# Shaping a minibinder against a Pseudonocardiaceae polyketide cyclase

The target is a polyketide cyclase/dehydrase/lipid transport protein from Pseudonocardiaceae.

Target sequence: MTRSLSMPADAENLFEIITDLENLSAWLPRGLEVERYGPNLVRLWLPHGAVERHIAIDWENLRVVWGSDATPSYRGRVQVLRIGPHRSAVTADVVGASGIADPRVDSWLDQALHALAEVVAVEHPCTPPRQFQAAAAR

Starting binder: RRRRRRRRRRRRRRMLEGMSPEQKERLEKLHEKLSKMIEKELEEYAKTGDIEEMVDKLFNLILGAGMIMQAAAKALQKKNQ

Modelled complex:
Amino acid sequence: MTRSLSMPADAENLFEIITDLENLSAWLPRGLEVERYGPNLVRLWLPHGAVERHIAIDWENLRVVWGSDATPSYRGRVQVLRIGPHRSAVTADVVGASGIADPRVDSWLDQALHALAEVVAVEHPCTPPRQFQAAAAR
Amino acid sequence: RRRRRRRRRRRRRRMLEGMSPEQKERLEKLHEKLSKMIEKELEEYAKTGDIEEMVDKLFNLILGAGMIMQAAAKALQKKNQ
């Protein structure tokens, strides 16, 4: 299920922040680190070793895609849509919304989006994210 | 490792700069929940024989949730300018 949220940011700057994959390490427990290992490969350092997964970062469309139907627990998309020079939408579709793969991922994502929407609503009341979902249906 | 840890702290501090106490608390709660989910997946990894599915789930969580948390912090920083 695709989720969308508008925010007051330039699209390219927002996408640069989103795709700063090594900065994701700041949000992880101690002993876990994310490292960019080539243009389409992400390495995750775990307590017991390192693993890698492919990711596709498309700067032309401001879109990150990972996984496929062949990897039912590893599949998602995050895309930035330009609304204006200082306003963009983040859309996310991560496995767990369309299948039975991992309800914990879907629940966390839903809570994160709700928290973000609450912050945006306090600062920007009455912004209708539904419009972007209808426009993105194409 | 010490250089990476200082860099991680500095990056997160910059992202939180200018937020209200309530906004910081919300993001810290999300950060704590994400950390607990990751630790739980690592514990399940130790119990199961399907390492690829566990790694898949972990990567999926980090990418999906982590990128959204970064977007949230960016939006909050812009608002407090």

All structures and binding effects described here are computed, not measured.

## The third helix and its neighbours

The first step puts tryptophan in place of Leu63, which rests on the target's Ile55, Trp66 and Tyr74, and asparagine in place of Ala65, which lies against the target's Trp108. The pair is predicted to bind worse and is dropped. Trp63 trades the target's Tyr74 for Leu21, while binder Leu30 and Lys33 lose their packing on target Trp108. Either crowding or a polar amide in hydrophobic surroundings could be responsible.

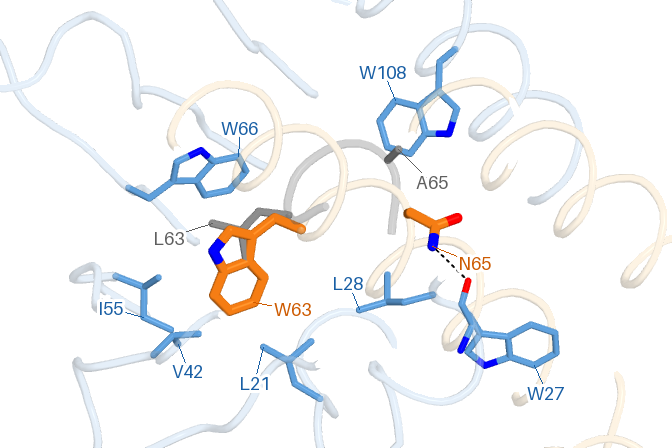
Tryptophan at 63 and asparagine at 65 near target Ile55, Trp66 and Trp108, with old side chains gray, new ones orange and target residues blue. Here and below, any dashes link polar atoms that lie close in one sampled model; some don't hold up in repeat predictions, and the text doesn't count them.

Next come serine in place of Asp56, which forms a salt bridge with the target's Arg53, and histidine in place of Gln70, which hydrogen-bonds to the target's Asn23. The prediction is neutral, and the baseline, the best design so far, stays. The bridge disappears, but His70 reaches the target's Trp27 and Glu22 backbone, so loss and gain may cancel.

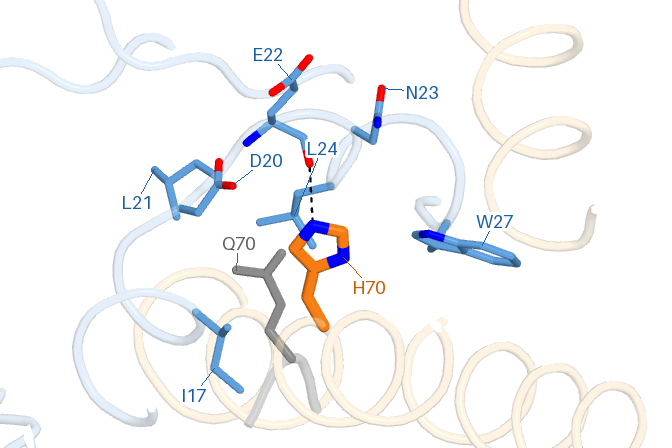
Histidine in place of Gln70, beside target Glu22, Asn23, Leu24 and Trp27.

Histidine in place of Glu53 comes with arginine in place of Gly66; the old residues only graze the target's Ser73 and Leu24, respectively. Computed binding goes down, and both are discarded. Arg66 presses against the target's Leu24, Trp27 and Leu28. Despite the added contact, a long, charged side chain may be costly in this hydrophobic spot.

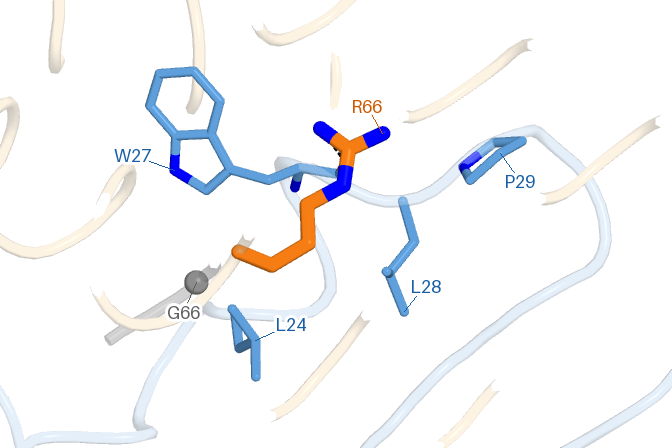
Arginine in place of Gly66, among target Leu24, Trp27 and Leu28.

## The rim of the interface

Glycine goes in place of Arg4, salt-bridged to the target's Glu33, and leucine in place of Met15, which touches the target's Asn23 and Trp27. The modelled interaction is about as strong, so neither is kept. Leu15 retains Trp27, while Gly4 has no lasting partner, suggesting that the bridge contributes little.

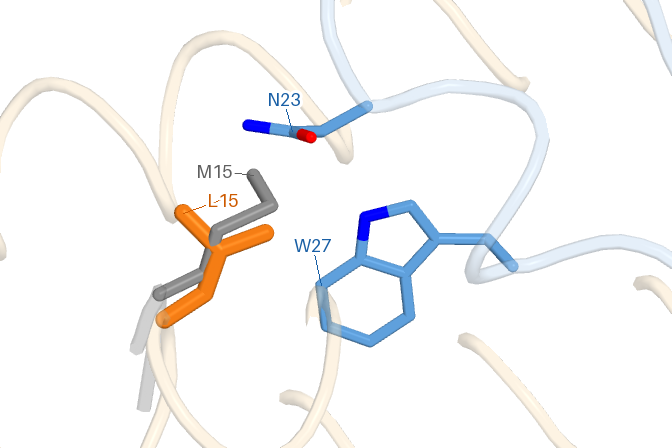
Leucine in place of Met15 near target Asn23 and Trp27, with the old binder laid onto the new pose.

This step tries alanine in place of Glu39, which brushes the target's Pro29, and glutamine in place of Ala75, which has no steady partner. Computed binding holds level, as does the baseline. Gln75 reaches the target's Ile17 and Val120, but binder Leu30 slips off target Trp108 and Ala112, perhaps offsetting the gain.

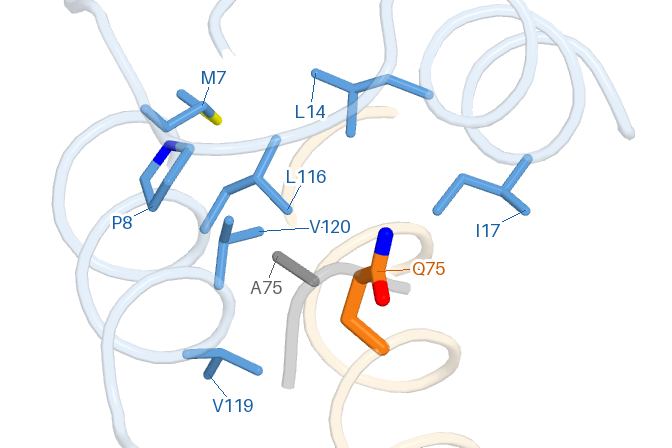
Glutamine in place of Ala75, near target Ile17 and Val120.

## Around the target's Trp108

Tyrosine in place of Ala65 and tryptophan in place of Ala72 enlarge residues that touch the target's Trp108 and Leu116, respectively. The pair is predicted to be neutral and is set aside. The rings add the target's Leu109 and Ala115, yet binder Leu34 and Met69 leave target Trp108. The bulk seems mainly to redistribute packing.

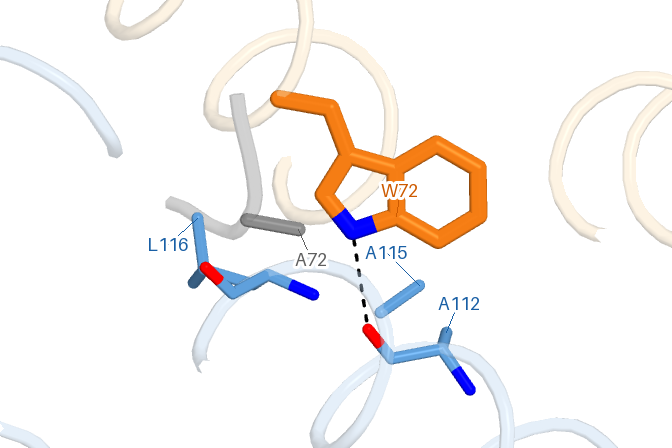
Tryptophan in place of Ala72, beside target Ala115 and Leu116.

Isoleucine in place of Leu58, which sits on the target's Leu44, accompanies phenylalanine in place of Leu61, which skims the target's Val105. The design ties by the score and is not adopted. Ile58 keeps its partner, and Phe61 meets the target's Trp108 as binder Met69 lets go of it, apparently an even exchange.

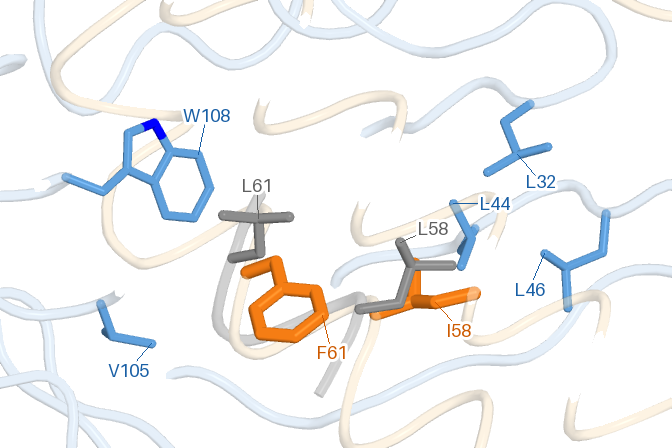
Isoleucine at 58 and phenylalanine at 61, with target Leu44, Val105 and Trp108.

Now aspartate goes in place of Glu52, another salt-bridge partner of the target's Arg53, and isoleucine in place of Ala65, next to the target's Trp108. Predicted binding is unchanged, and the baseline stands. The shorter acid hardly reaches Arg53, while Ile65 extends to the target's Leu109 and Ala112. Position 65 appears to tolerate larger hydrophobic side chains.

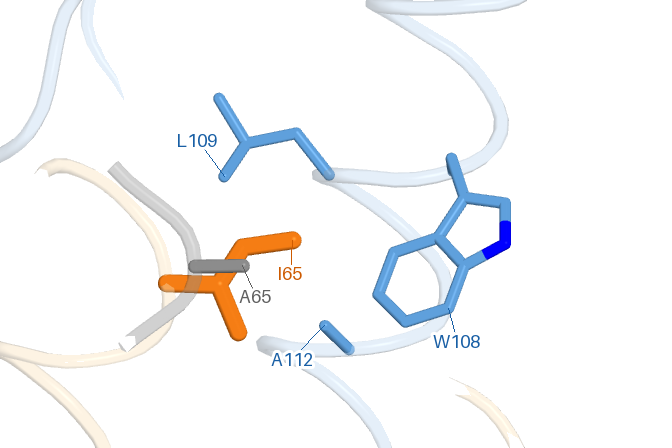
Isoleucine in place of Ala65, against target Trp108, Leu109 and Ala112.

Leucine in place of Met15, by the target's Asn23 and Trp27, returns with isoleucine in place of Leu30, which lies on the target's Trp108, Gln111 and Ala112. The modelled interaction neither strengthens nor weakens, and both are left behind. Leu15 keeps both partners, but Ile30 holds none steadily. The contacts do not explain why this costs so little.

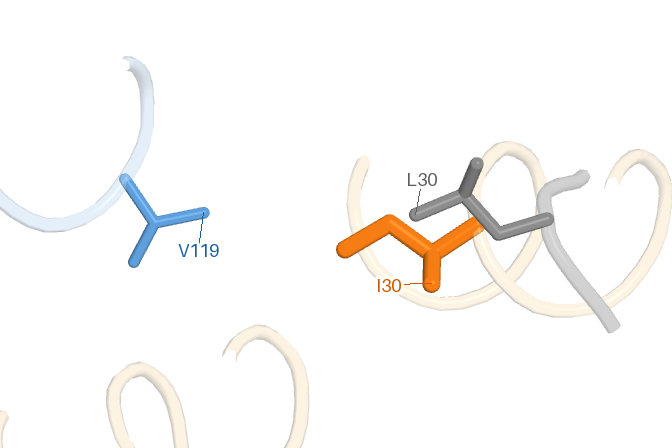
Isoleucine in place of Leu30 near target Val119, with the old binder laid onto the new pose.

The next substitutions are lysine in place of Arg4, paired with the target's Glu33, and leucine in place of Lys33, which packs against the target's Trp108 and hydrogen-bonds to its Gln111. They are predicted to be neutral and are not retained. Both polar links vanish while Leu33 stays on Trp108, so packing may matter more here.

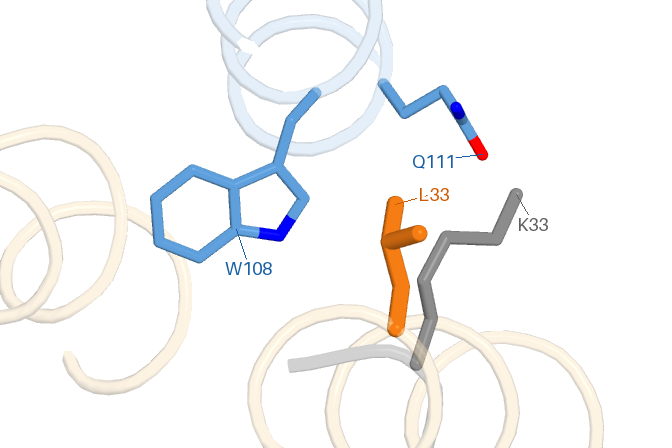
Leucine in place of Lys33, with target Trp108 and Gln111.

## From the target's Glu22 to its Arg53

Asparagine goes in place of both Arg8, which touches the target's Ser25 and Leu28 backbone, and Gln70, which meets the target's Asn23 and Leu24. This design is predicted to bind better and becomes the baseline. Asn8 hydrogen-bonds to the target backbone at Ser25, Leu28, Pro29 and Leu32, while Asn70 bonds to the target's Trp27 and Glu22 backbone. Short amides, donating and accepting with little flexibility to lose, plausibly suit this stretch, though their separate shares are unknown.

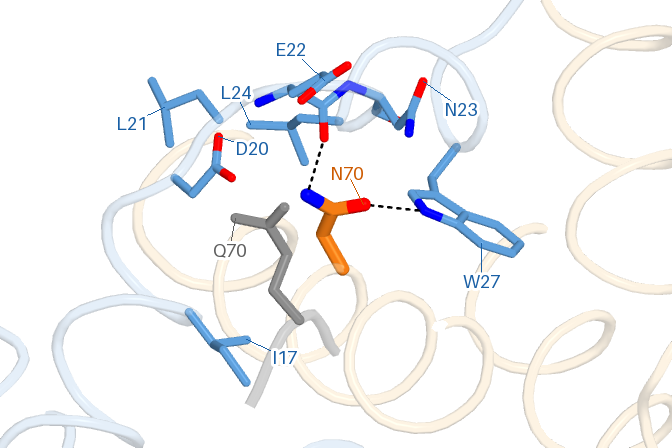
Asparagine in place of Gln70, among target Glu22, Asn23, Leu24 and Trp27.

Glutamate in place of Arg5, now just brushing the target's Glu33, is paired with alanine in place of Asp56, which meets the target's Arg53, Ser73 and Tyr74. The modelled interaction gets weaker, so the baseline stays. Glu5 gains a salt bridge to the target's Arg30, but Ala56 keeps only Tyr74, and binder Val55 leaves target Arg53. Since serine was tolerated at 56, losing polarity may matter more than losing charge, though Glu5 could also be at fault.

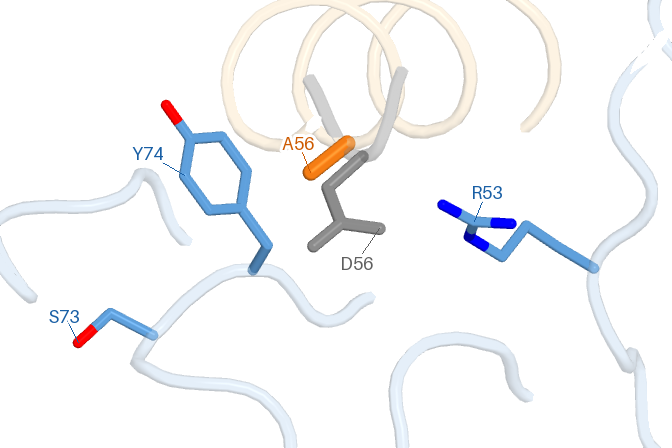
Alanine in place of Asp56, near target Arg53, Ser73 and Tyr74.

## The second helix and the target's strands

Lysine in place of Arg26, which touches the target's Ala115 and pairs with its Glu118, comes with methionine in place of Leu34, on the target's Trp108. Computed binding stays put, and neither is kept. Both the bridge and the tryptophan contact survive, as one might expect from such similar chemistry.

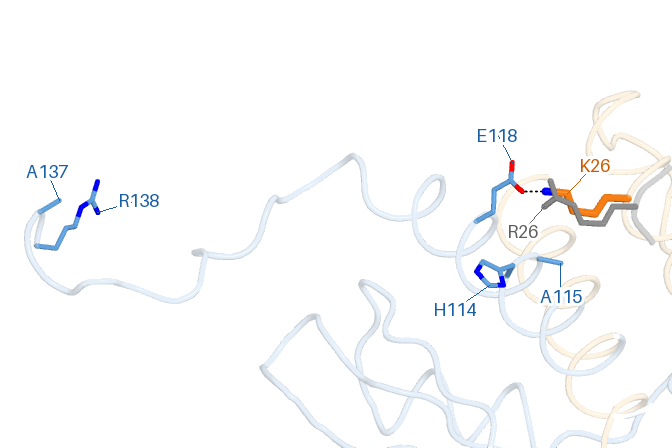
Lysine in place of Arg26, beside target Ala115 and Glu118.

This step has valine in place of Leu63, against the target's Ile55, Trp66 and Tyr74, and arginine in place of Lys79, by the target's Val119 and Glu123. It is level by the score and goes no further. Val63 gives up only Tyr74, and Arg79 moves to the target's Val122. Position 63 seems to accept shrinking more readily than enlargement.

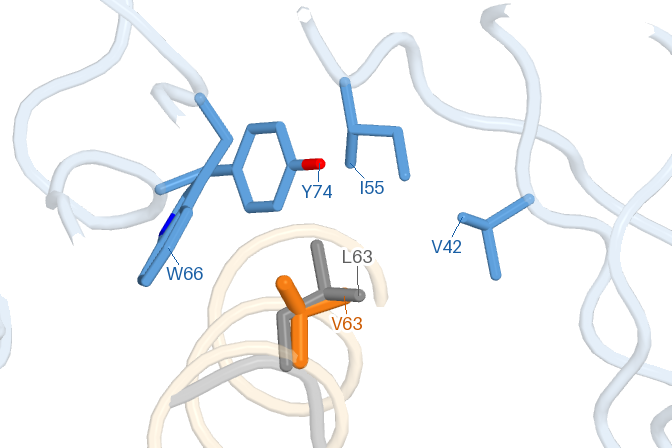
Valine in place of Leu63, near target Ile55, Trp66 and Tyr74.

Glutamine goes in place of Arg26, the partner of the target's Glu118, and tyrosine in place of Phe59, which spreads across the target's Val42, Leu44, Val51, Arg53 and Tyr74. Predicted binding is much the same, leaving the baseline intact. The bridge is lost and the binder shifts, with Tyr59 leaving Val51 and Tyr74 for the target's Trp66 and His54 backbone. The hydroxyl seems to be accommodated by repositioning.

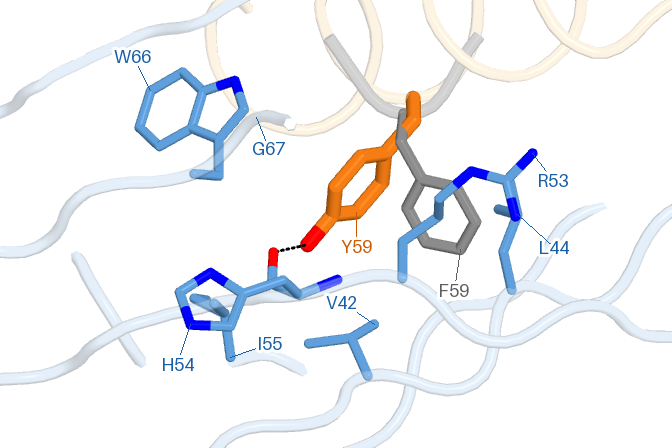
Tyrosine in place of Phe59, among target Val42, Leu44, Arg53, His54 and Trp66.

Leucine in place of Lys33, at the target's Trp108 and Gln111, now accompanies alanine in place of Gly64, which only grazes the target's Trp66, Val94 and Leu109. Computed binding goes up, and both substitutions join the baseline. Leu33 packs against both of its predecessor's partners, and Ala64 settles on Trp66. A methyl group could fill a small gap while steadying the helix. Leu33's earlier neutral showing points toward Ala64, but that was in a different background.

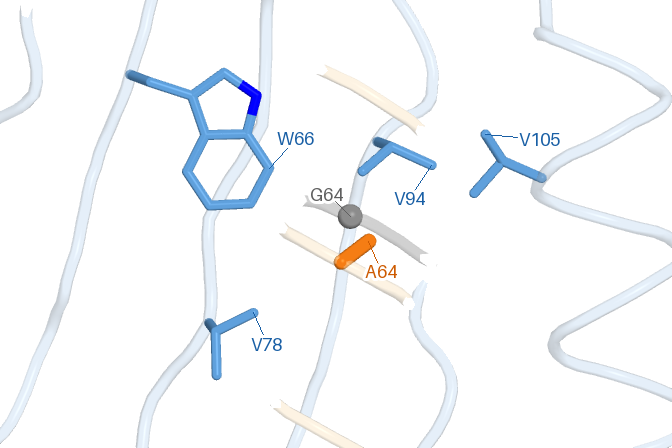
Alanine in place of Gly64, beside target Trp66, Val78, Val94 and Val105.

## Around the target's Trp27 and Arg30

Tryptophan goes in place of Arg5, which now leans on the target's Arg30, and glutamate in place of Lys40, which has no lasting contact. The change is predicted to be neutral and is not carried forward. Trp5 leans on the same arginine and Glu40 finds no partner, so relieving the like-charge pairing apparently gains little.

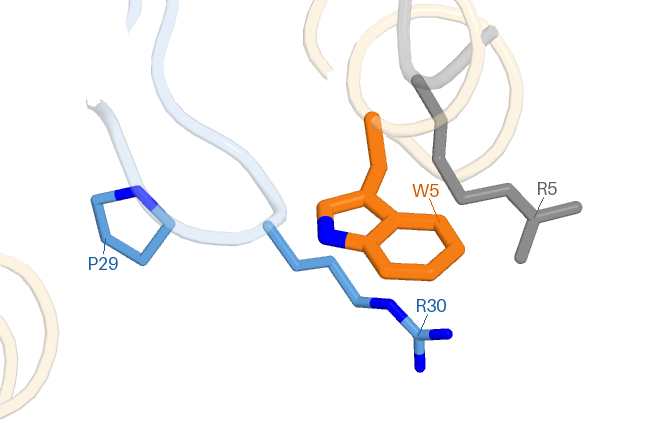
Tryptophan in place of Arg5, by target Pro29 and Arg30.

Tryptophan in place of His31, which lies against the target's Trp27, comes with glutamate in place of Lys79, currently without a steady partner. The design is inferior by the score and is dropped. Trp31 stays on Trp27, but binder Met15 and Ser35 lose the target's Ile17 and Pro29, respectively. The larger ring may displace its neighbours, or Glu79 may be repelled by the target's nearby acidic residues.

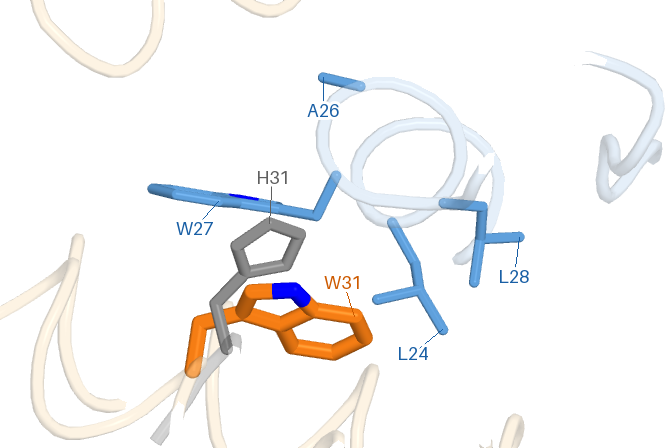
Tryptophan in place of His31, near target Leu24, Trp27 and Leu28.

Glutamate in place of the unengaged Lys40 returns with tryptophan in place of Ala73, which touches the target's Trp27. The pair is predicted to bind far worse and is discarded. Although Glu40 pairs with the target's Arg104, the binder shifts, and its Asn8 loses backbone bonds to the target's Ser25 and Leu32. Glu40 was tolerated on this same baseline, so crowding by Trp73 is the likelier cause.

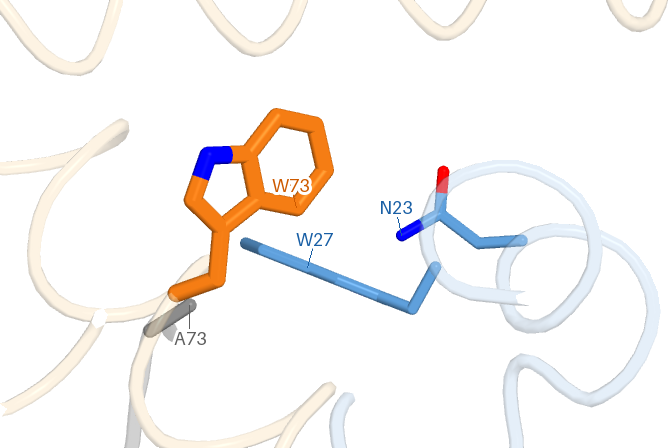
Tryptophan in place of Ala73, beside target Asn23 and Trp27.

## What the target wants

The best design carries Asn8, Leu33, Ala64 and Asn70. It is predicted to bind far better than the start, with a confidently modelled interface.

Final binder: RRRRRRRNRRRRRRMLEGMSPEQKERLEKLHELLSKMIEKELEEYAKTGDIEEMVDKLFNLILAAGMIMNAAAKALQKKNQ

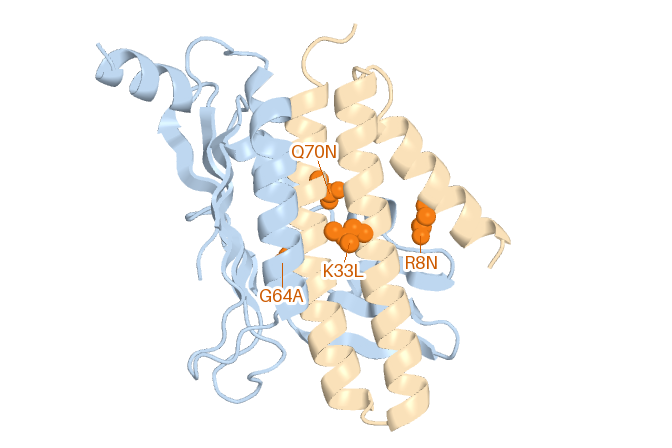
The final complex, with the target pale blue, the binder pale orange and side chains that differ from the start as orange spheres.

The predictions favor a hydrophobic third helix: an aromatic ring at binder position 59 against the target's strands, a modest aliphatic residue at 63, and alanine at 64 beside the target's Trp66. Binder Leu33, Leu34, Met37 and Met69 gather around the target's Trp108. Short amides at binder positions 8 and 70 suit the target's backbone and Trp27, and a polar residue at 56 looks safer than alanine.

Peripheral salt bridges appear to offer little, as does added bulk at binder positions 61, 65 and 72. The predictions argue most strongly against tryptophan at 73. More tentatively, since each came with another substitution, they disfavor tryptophan at 31 or 63, arginine at 66 and asparagine at 65. Above all, they favor compact side chains that leave room for the target's Trp27.